# Reading an antibody interface with a UPF0033 domain protein

The target is a UPF0033 domain-containing protein from an unclassified Candidatus Bathyarchaeota archaeon. Its binding site is a largely acidic surface spanning a helix, a pair of strands and nearby loops. The binder is an antibody Fv, with its heavy chain (HC) and light chain (LC) each numbered sequentially.

Target sequence: MGDTQSKENVLDVRGTICPYPQLKTKVVLDKLGPGENLKILLDDRESANNIRIVIDQLGDTILETTDEDEEITMLIQKSKRDFKSSLKMKLSE

Starting design: VH: EVQLVESGGGLVQPKGSLKLSCATSGFTFGEFAMHWVRQAPGKDLEWVARIRRESVNYATYYAASVKDRITISRDDSQSMLYLEMNSLRSEDTAMYYCVRDLLPTKLSYKMFWGQGTTLTVSS VL: EIQMTQTTSSLSASLGDRVTISCRASQDIAKYVNWYQQQPDGAVKLLIYYADKLASGVPSRFSGSGSGTDYSLTITNLEQEDIATYFCQQDFSRSRTFGGGTKLEIK

Predicted structure:
Amino acid sequence: MGDTQSKENVLDVRGTICPYPQLKTKVVLDKLGPGENLKILLDDRESANNIRIVIDQLGDTILETTDEDEEITMLIQKSKRDFKSSLKMKLSE
Amino acid sequence: EVQLVESGGGLVQPKGSLKLSCATSGFTFGEFAMHWVRQAPGKDLEWVARIRRESVNYATYYAASVKDRITISRDDSQSMLYLEMNSLRSEDTAMYYCVRDLLPTKLSYKMFWGQGTTLTVSS
Amino acid sequence: EIQMTQTTSSLSASLGDRVTISCRASQDIAKYVNWYQQQPDGAVKLLIYYADKLASGVPSRFSGSGSGTDYSLTITNLEQEDIATYFCQQDFSRSRTFGGGTKLEIK
């Protein structure tokens, strides 16, 4: 059980251009079951923001975002129900 | 402590070339993205260029106004940042600042600016 | 490139006042805005990053706010050392454009 929760679905869209990152994210999320996590690797803030908008529209949850000089990781959780939710972006405290 | 010391400024003829340097000390240079920012006399700050870390293959980005005339580079082994400028114009006359960016994942929330070096392009 | 506009080029205020400086982006920049203070001698310091986060060593009387295209820097309990020019800058796109600056004077 812990290994299943620690085994991440990873989508690497670094080096790609609009609209591939957000379209691919939607495709991968559509294949995930409720409560499953997706880790997205990104290299620019514009793509990260476009993905954030898609995630908000889908009603899934952004658990965490890290951004060090546009070395960006987003951790997304597929909604367990049809409720919208959002979490604060974890960008340096 | 952290020091950023720019050098290599001076008086240059139009269409000439110049290479600015920034000697850094007091921190692990390779961990940080670095910038050049300039300010013409009595004018606004203008971002010129950015160079990223080795982890992203030292990717570089330039302001549109200087693209194709300017090259930012770094030497991590010597803790040096460079700005090579070609085809100089009068509007390149400015104070040039070396800038160390933030590093939030290492809790470095302080950006450091050097004191600048002056480039004057004669008309 | 994304343009950053500070419509107020200079401001006068009294010691102890509360001052707000505005900055508008030409497009949504998702809170990727920094604020800088430039002293009269030319020294530059980061005050605020990511629209509302305080940089290390900056007094809490400085604060930032905003979203979308509209951002502001607020200084409370204005002190003599706050005489400076204040610049916003976006770091949402690969070009890191600055606003035109707002010069603050104490009357």

All structures and binding outcomes here are computer predictions, not measurements. Binder residues carry HC or LC, and residues without a prefix belong to the target. Each variant is built on the best design so far and compared with it.

## HC D101V + LC Y32D

HC D101, in CDR-H3, sits near the like-charged D69, while LC Y32, in CDR-L1, rests against R45. Are these substitutions tolerated?

No, predicted affinity falls sharply, and no reliable bound arrangement emerges. Losing the ring beside R45 may outweigh any relief of repulsion, but the two effects cannot be separated.

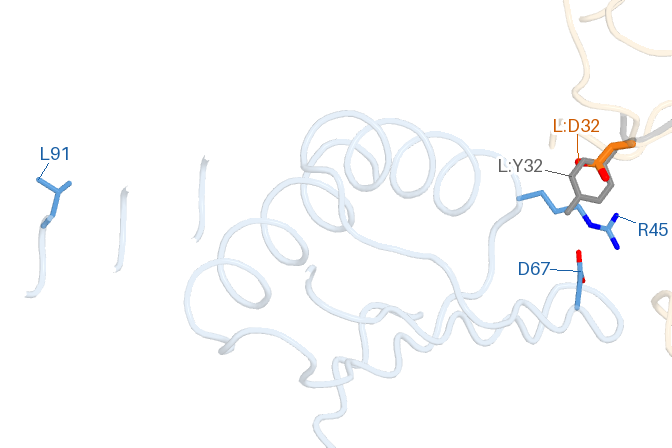
LC Y32D near R45, D67 and L91, with the old side chain gray, the new one orange and target residues blue. In every panel, a dashed line is a polar contact in that particular model; the text goes by what most predictions agree on, which may be fewer bonds.

## LC A30P

LC A30, in CDR-L1, lies against the helix residue N49. Compared with the best design so far, does proline improve binding?

No, predicted binding is on a par. Proline only grazes N49, suggesting that this contact contributes little.

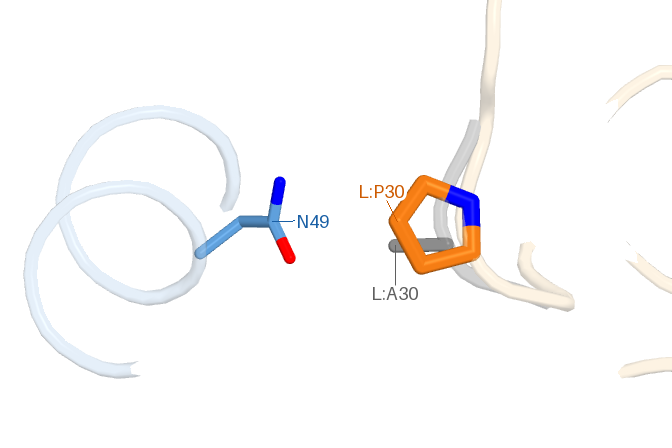
LC A30P beside N49.

## HC R53F + LC Y50F + LC S93L

HC R53, in CDR-H2, forms a salt bridge with E71. LC Y50 has no lasting contact, and LC S93 brushes E46. Does this variant enhance binding?

No, modelled binding is greatly diminished. HC F53 lies against D69 and E71, LC L93 meets E46, LC F50 stays unengaged, and CDR-H3 loses contacts with E68. Nonpolar side chains probably make poor partners for these carboxylates.

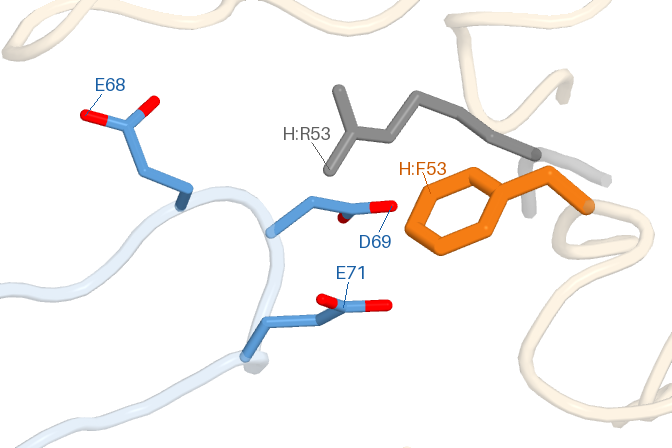
HC R53F with E68, D69 and E71.

## HC Y109H + LC Y50N

Neither tyrosine holds a steady contact with the target. What affinity change should we expect?

None to speak of is predicted. Neither replacement engages the target, which probably explains the indifference.

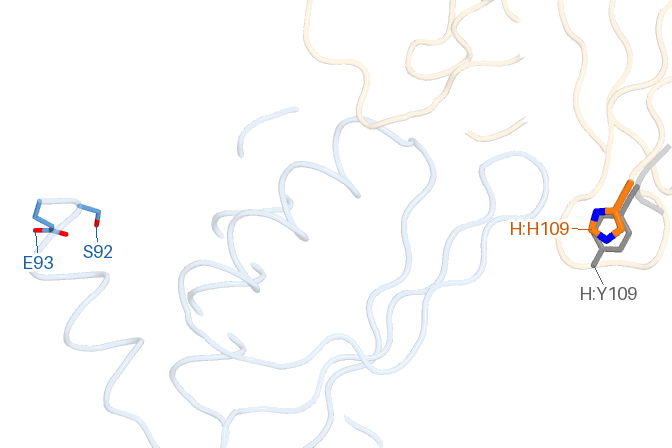
HC Y109H with the target's S92 and E93.

## HC A33I + HC R52Y

HC A33, in CDR-H1, rests on D69. HC R52 makes a salt bridge with D69 and hydrogen-bonds to its backbone. Is this a gain, a loss or neutral?

A predicted loss. The binder shifts, HC I33 hardly reaches D69, and HC Y52 turns to D43 and its backbone. HC R53 now pairs with D69, but HC R50 stops doing so and CDR-H3 loses contacts with E68. Removing a positive charge here is a plausible cause, though isoleucine's bulk may contribute.

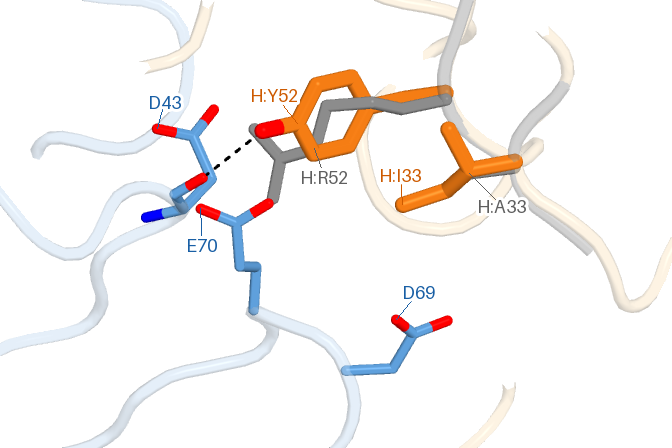
HC A33I + HC R52Y near D43, D69 and E70, with the old binder laid onto the new pose.

## HC P104M + LC F92W

HC P104, in CDR-H3, has no stable contact, whereas LC F92, in CDR-L3, lies across R45, E46 and N49. Can both grow without costing affinity?

No, computed affinity drops steeply, and the complex cannot be placed with confidence. Tryptophan might crowd the helix, but methionine could equally be responsible.

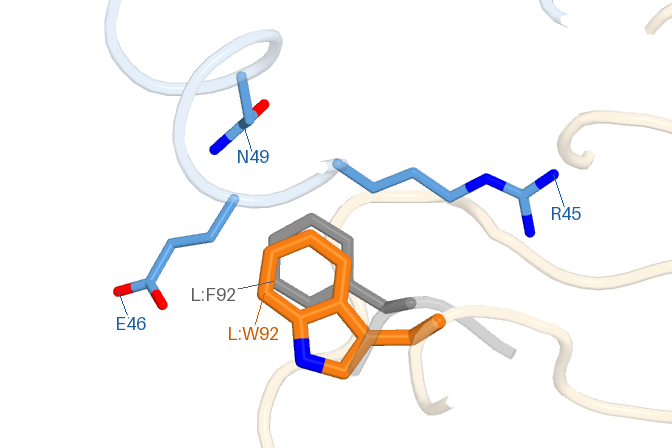
LC F92W with R45, E46 and N49.

## HC A33N

HC A33 offers D69 only a methyl group. Does asparagine improve on it?

No, predicted binding is about level. HC N33 hydrogen-bonds to D69, and HC R53 replaces HC R50 as that residue's salt-bridge partner, while HC L103 leaves E68. These and other rearrangements apparently cancel out. The starting design remains the best so far.

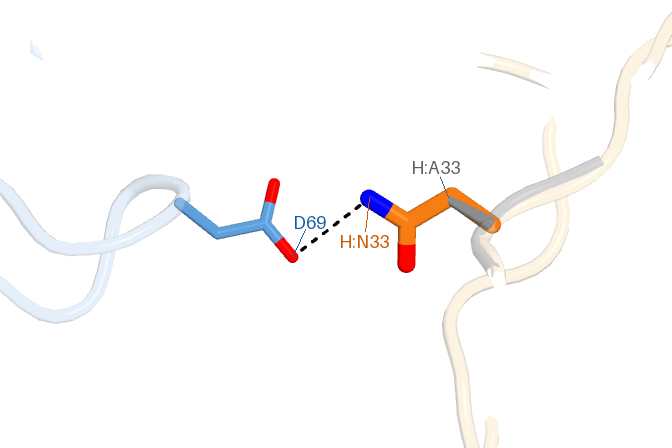
HC A33N beside D69, with the old binder laid onto the new pose.

## HC P104K

HC P104 makes no lasting contact, although its neighbours touch E68. Is binding enhanced by lysine?

Yes, the prediction is enhanced binding. HC K104 hydrogen-bonds to the backbone of D67, and its own backbone bonds to E68. Lysine brings a positive charge and the backbone NH that proline lacks, which probably outweigh its nearness to the positive R45. This becomes the best design so far.

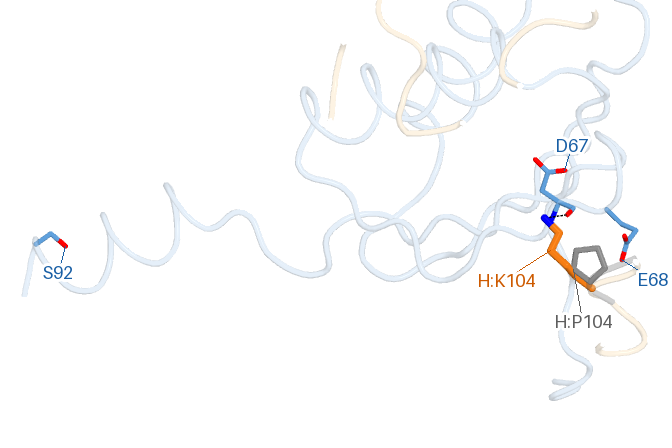
HC P104K with the target's D67, E68 and S92.

## HC A33G + HC R53V + LC F92L

These positions touch D69, E71 and the helix, respectively. What is the expected affinity change when all three shrink?

A decrease is predicted. HC G33 and HC V53 only skim D69, the salt bridge to E71 disappears, and LC L92 keeps R45 and E46 but misses N49. HC K104 also loses its hydrogen bonds. LC R94 gains a salt bridge with D44, apparently too little compensation.

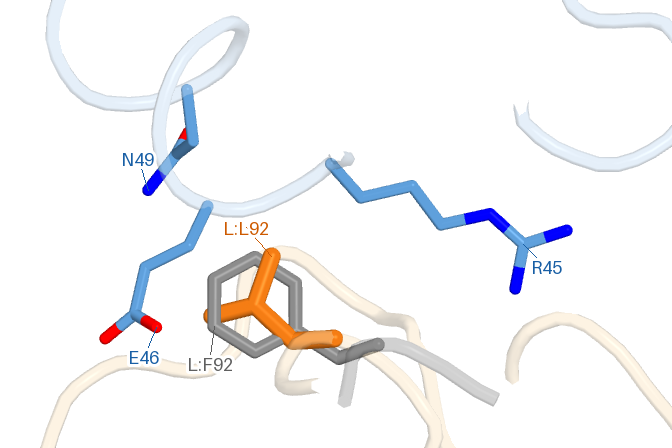
LC F92L with R45, E46 and N49.

## HC L103V + LC Y32K

HC L103 leans on E68. LC Y32 rests on R45 and now also hydrogen-bonds to D67. Would you call this variant a gain, a loss or neutral?

A large predicted loss. HC V103 loses touch with the target, LC K32 lies against R45 without the D67 bond, and HC K104's hydrogen bonds vanish. Lysine beside arginine may be unfavorable, though valine's share is unknown.

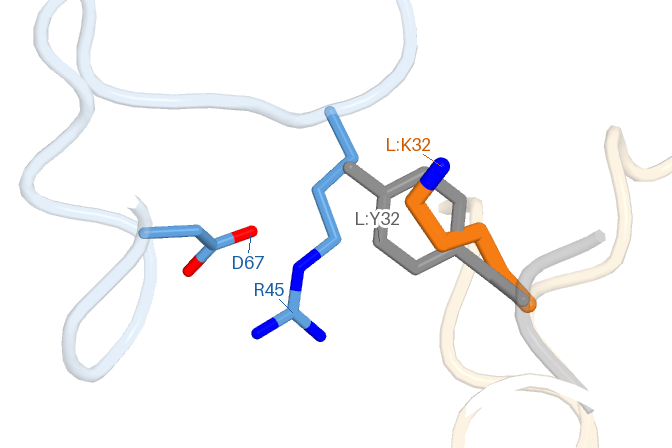
LC Y32K with R45 and D67.

## HC K104E

HC K104 bonds to D67 and E68 while sitting near R45. Is charge reversal tolerated?

No, modelled affinity is lost. HC E104 finds no steady partner, and LC Y32 releases D67. Glutamate also has a backbone NH, so that feature alone seems insufficient. The acidic strand probably matters more here than R45 does.

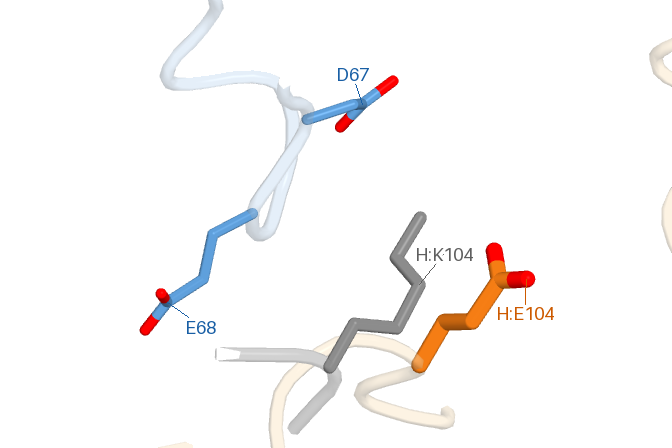
HC K104E with D67 and E68.

## HC G30S

HC G30, in CDR-H1, does not engage the target. Does serine bind better than the best design so far?

No, the two are predicted to be comparable. Serine is likewise unengaged, and HC A33 slips off D69 at no evident cost.

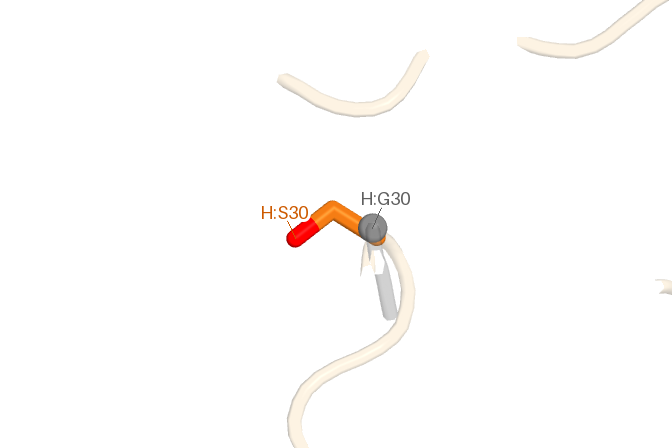
HC G30S, with no target residue close enough to draw.

## HC T105K + LC Y32W + LC S95A

HC T105 holds E68 through both side chain and backbone. LC Y32 touches R45 and D67, while LC S95 has no steady contact. Is binding enhanced?

Yes, computed binding is enhanced. The backbone of HC K105 bonds to D69, LC W32 rests on R45, and LC A95 remains unengaged. HC R50 and HC R52 give up their salt bridges to D69, and HC R52 gains bonds to the backbones of D43 and E70. Extra positive charge and a broader ring could both help, but neither is tested alone. All three substitutions are carried forward.

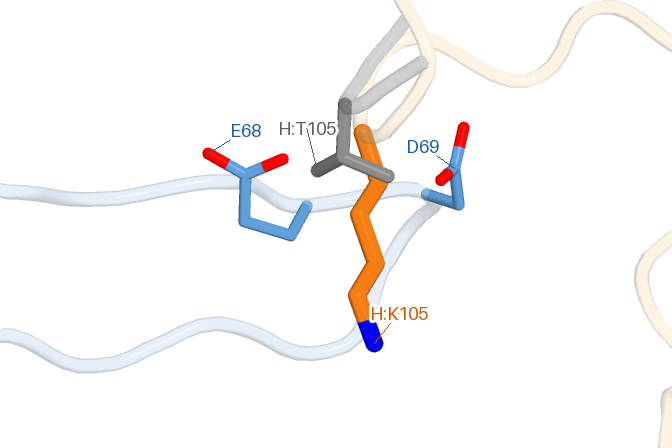
HC T105K with E68 and D69, with the old binder laid onto the new pose.

## HC L103S + LC A30V

By now HC L103 only grazes D69, and LC A30 only grazes N49. How should affinity change?

An increase is predicted. HC S103 hydrogen-bonds to D69, while LC V30 stays marginal. A hydroxyl suits a carboxylate better than leucine does, making serine the likelier contributor, although the pair changes together. Both enter the best design so far.

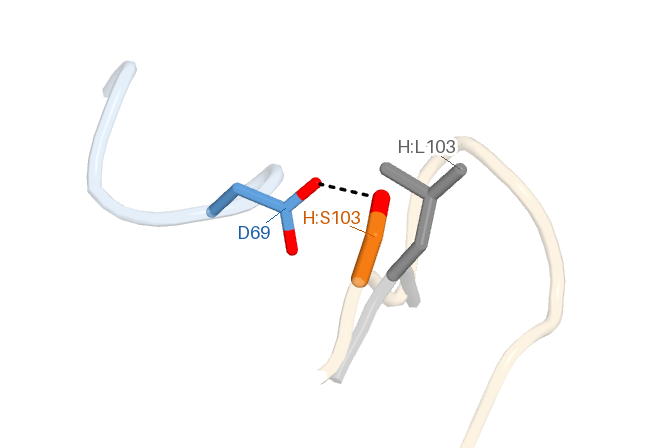
HC L103S beside D69.

## LC V30H + LC F92N

LC V30 brushes N49. LC F92 covers R45, E46 and N49, and shares a backbone hydrogen bond with E46. Is this a gain, a loss or neutral?

A modelled loss. Both new side chains hydrogen-bond to N49, but LC N92 gives up the contacts with R45 and E46. Those polar bonds seem unable to replace the ring's broad coverage.

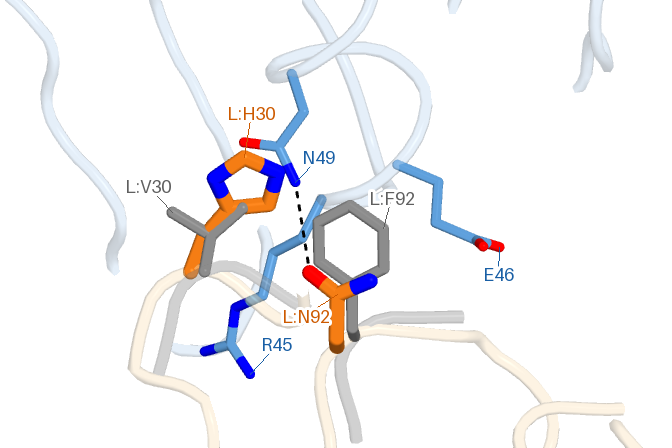
LC V30H + LC F92N with R45, E46 and N49.

## LC V30E + LC S93F

LC V30 has little contact with N49, while LC S93 now hydrogen-bonds to E46. Does affinity survive these substitutions?

No, it is predicted to fall greatly. LC E30 forms a salt bridge with the target's R52, but LC F93 merely presses against E46. Covering a carboxylate while removing its hydrogen-bond partner may be costly, as may adding negative charge.

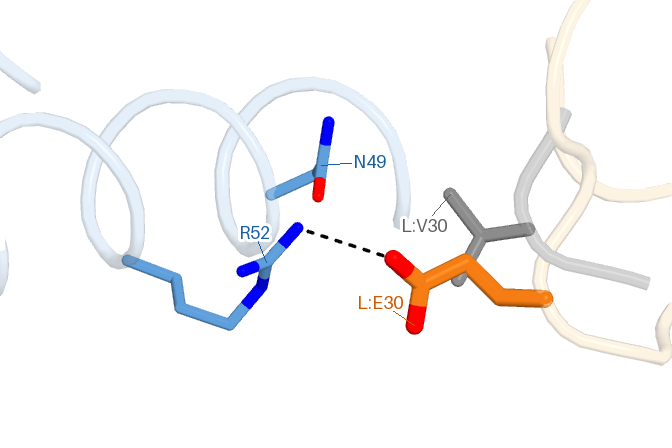
LC V30E with the target's N49 and R52.

## LC R94K

LC R94, in CDR-L3, forms salt bridges with D43 and D44 and bonds to the backbone of T16. Does lysine improve binding?

No, predicted binding is much the same. Lysine keeps those contacts, suggesting that either positive side chain serves. The substitution is not kept.

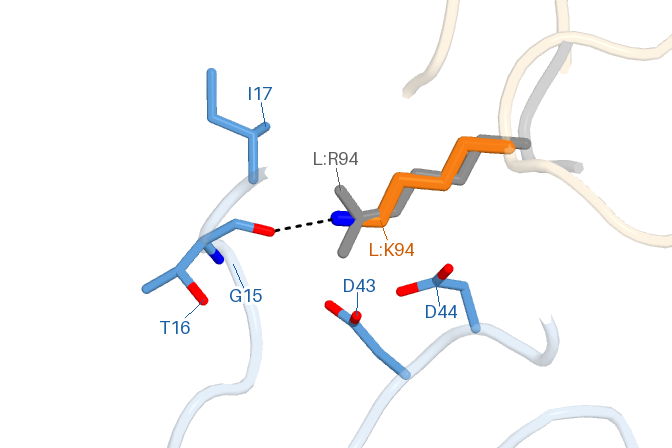
LC R94K with G15, T16, I17, D43 and D44.

## What this target wants

The best design overall carries HC L103S + HC P104K + HC T105K and LC A30V + LC Y32W + LC S95A. It is predicted to bind far better than the start, with a confidently modelled interface.

Final design: VH: EVQLVESGGGLVQPKGSLKLSCATSGFTFGEFAMHWVRQAPGKDLEWVARIRRESVNYATYYAASVKDRITISRDDSQSMLYLEMNSLRSEDTAMYYCVRDLSKKKLSYKMFWGQGTTLTVSS VL: EIQMTQTTSSLSASLGDRVTISCRASQDIVKWVNWYQQQPDGAVKLLIYYADKLASGVPSRFSGSGSGTDYSLTITNLEQEDIATYFCQQDFSRARTFGGGTKLEIK

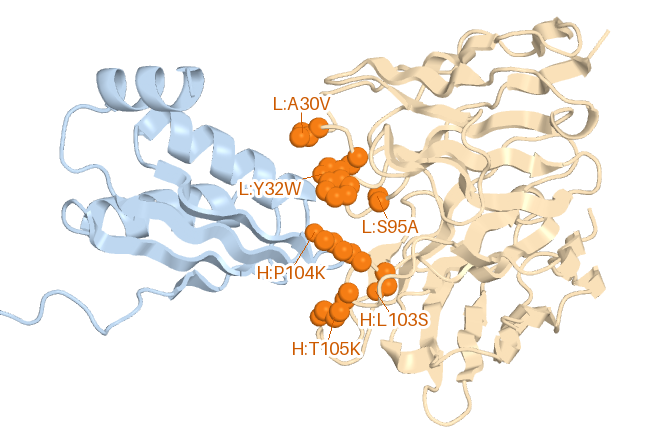
The final complex, with the target pale blue, the binder pale orange and side chains that differ from the start as orange spheres.

Along the acidic stretch from D67 to E71, the predictions favor positive charges and hydrogen-bond donors. HC R50 pairs with E70, HC R53 pairs with E71, and HC R52 bonds to the target's backbone. In CDR-H3, a small hydroxyl at HC 103 and the backbones of lysines at HC 104 and HC 105 hold D69. HC K104, the only improvement isolated by a single substitution, ends up in a salt bridge with E68.

At the helix, they favor aromatic rings, with tryptophan at LC 32 and phenylalanine at LC 92 resting on R45, which also pairs with LC D91. Nearby, LC S93 supplies a hydroxyl to E46, and either arginine or lysine at LC 94 serves D43 and D44.

The predictions disfavor glutamate at HC 104. They also disfavor variants that remove the CDR-H2 arginines, charge LC 32, replace LC F92 or put a bulky nonpolar residue at LC 93, although those substitutions appear only in combinations.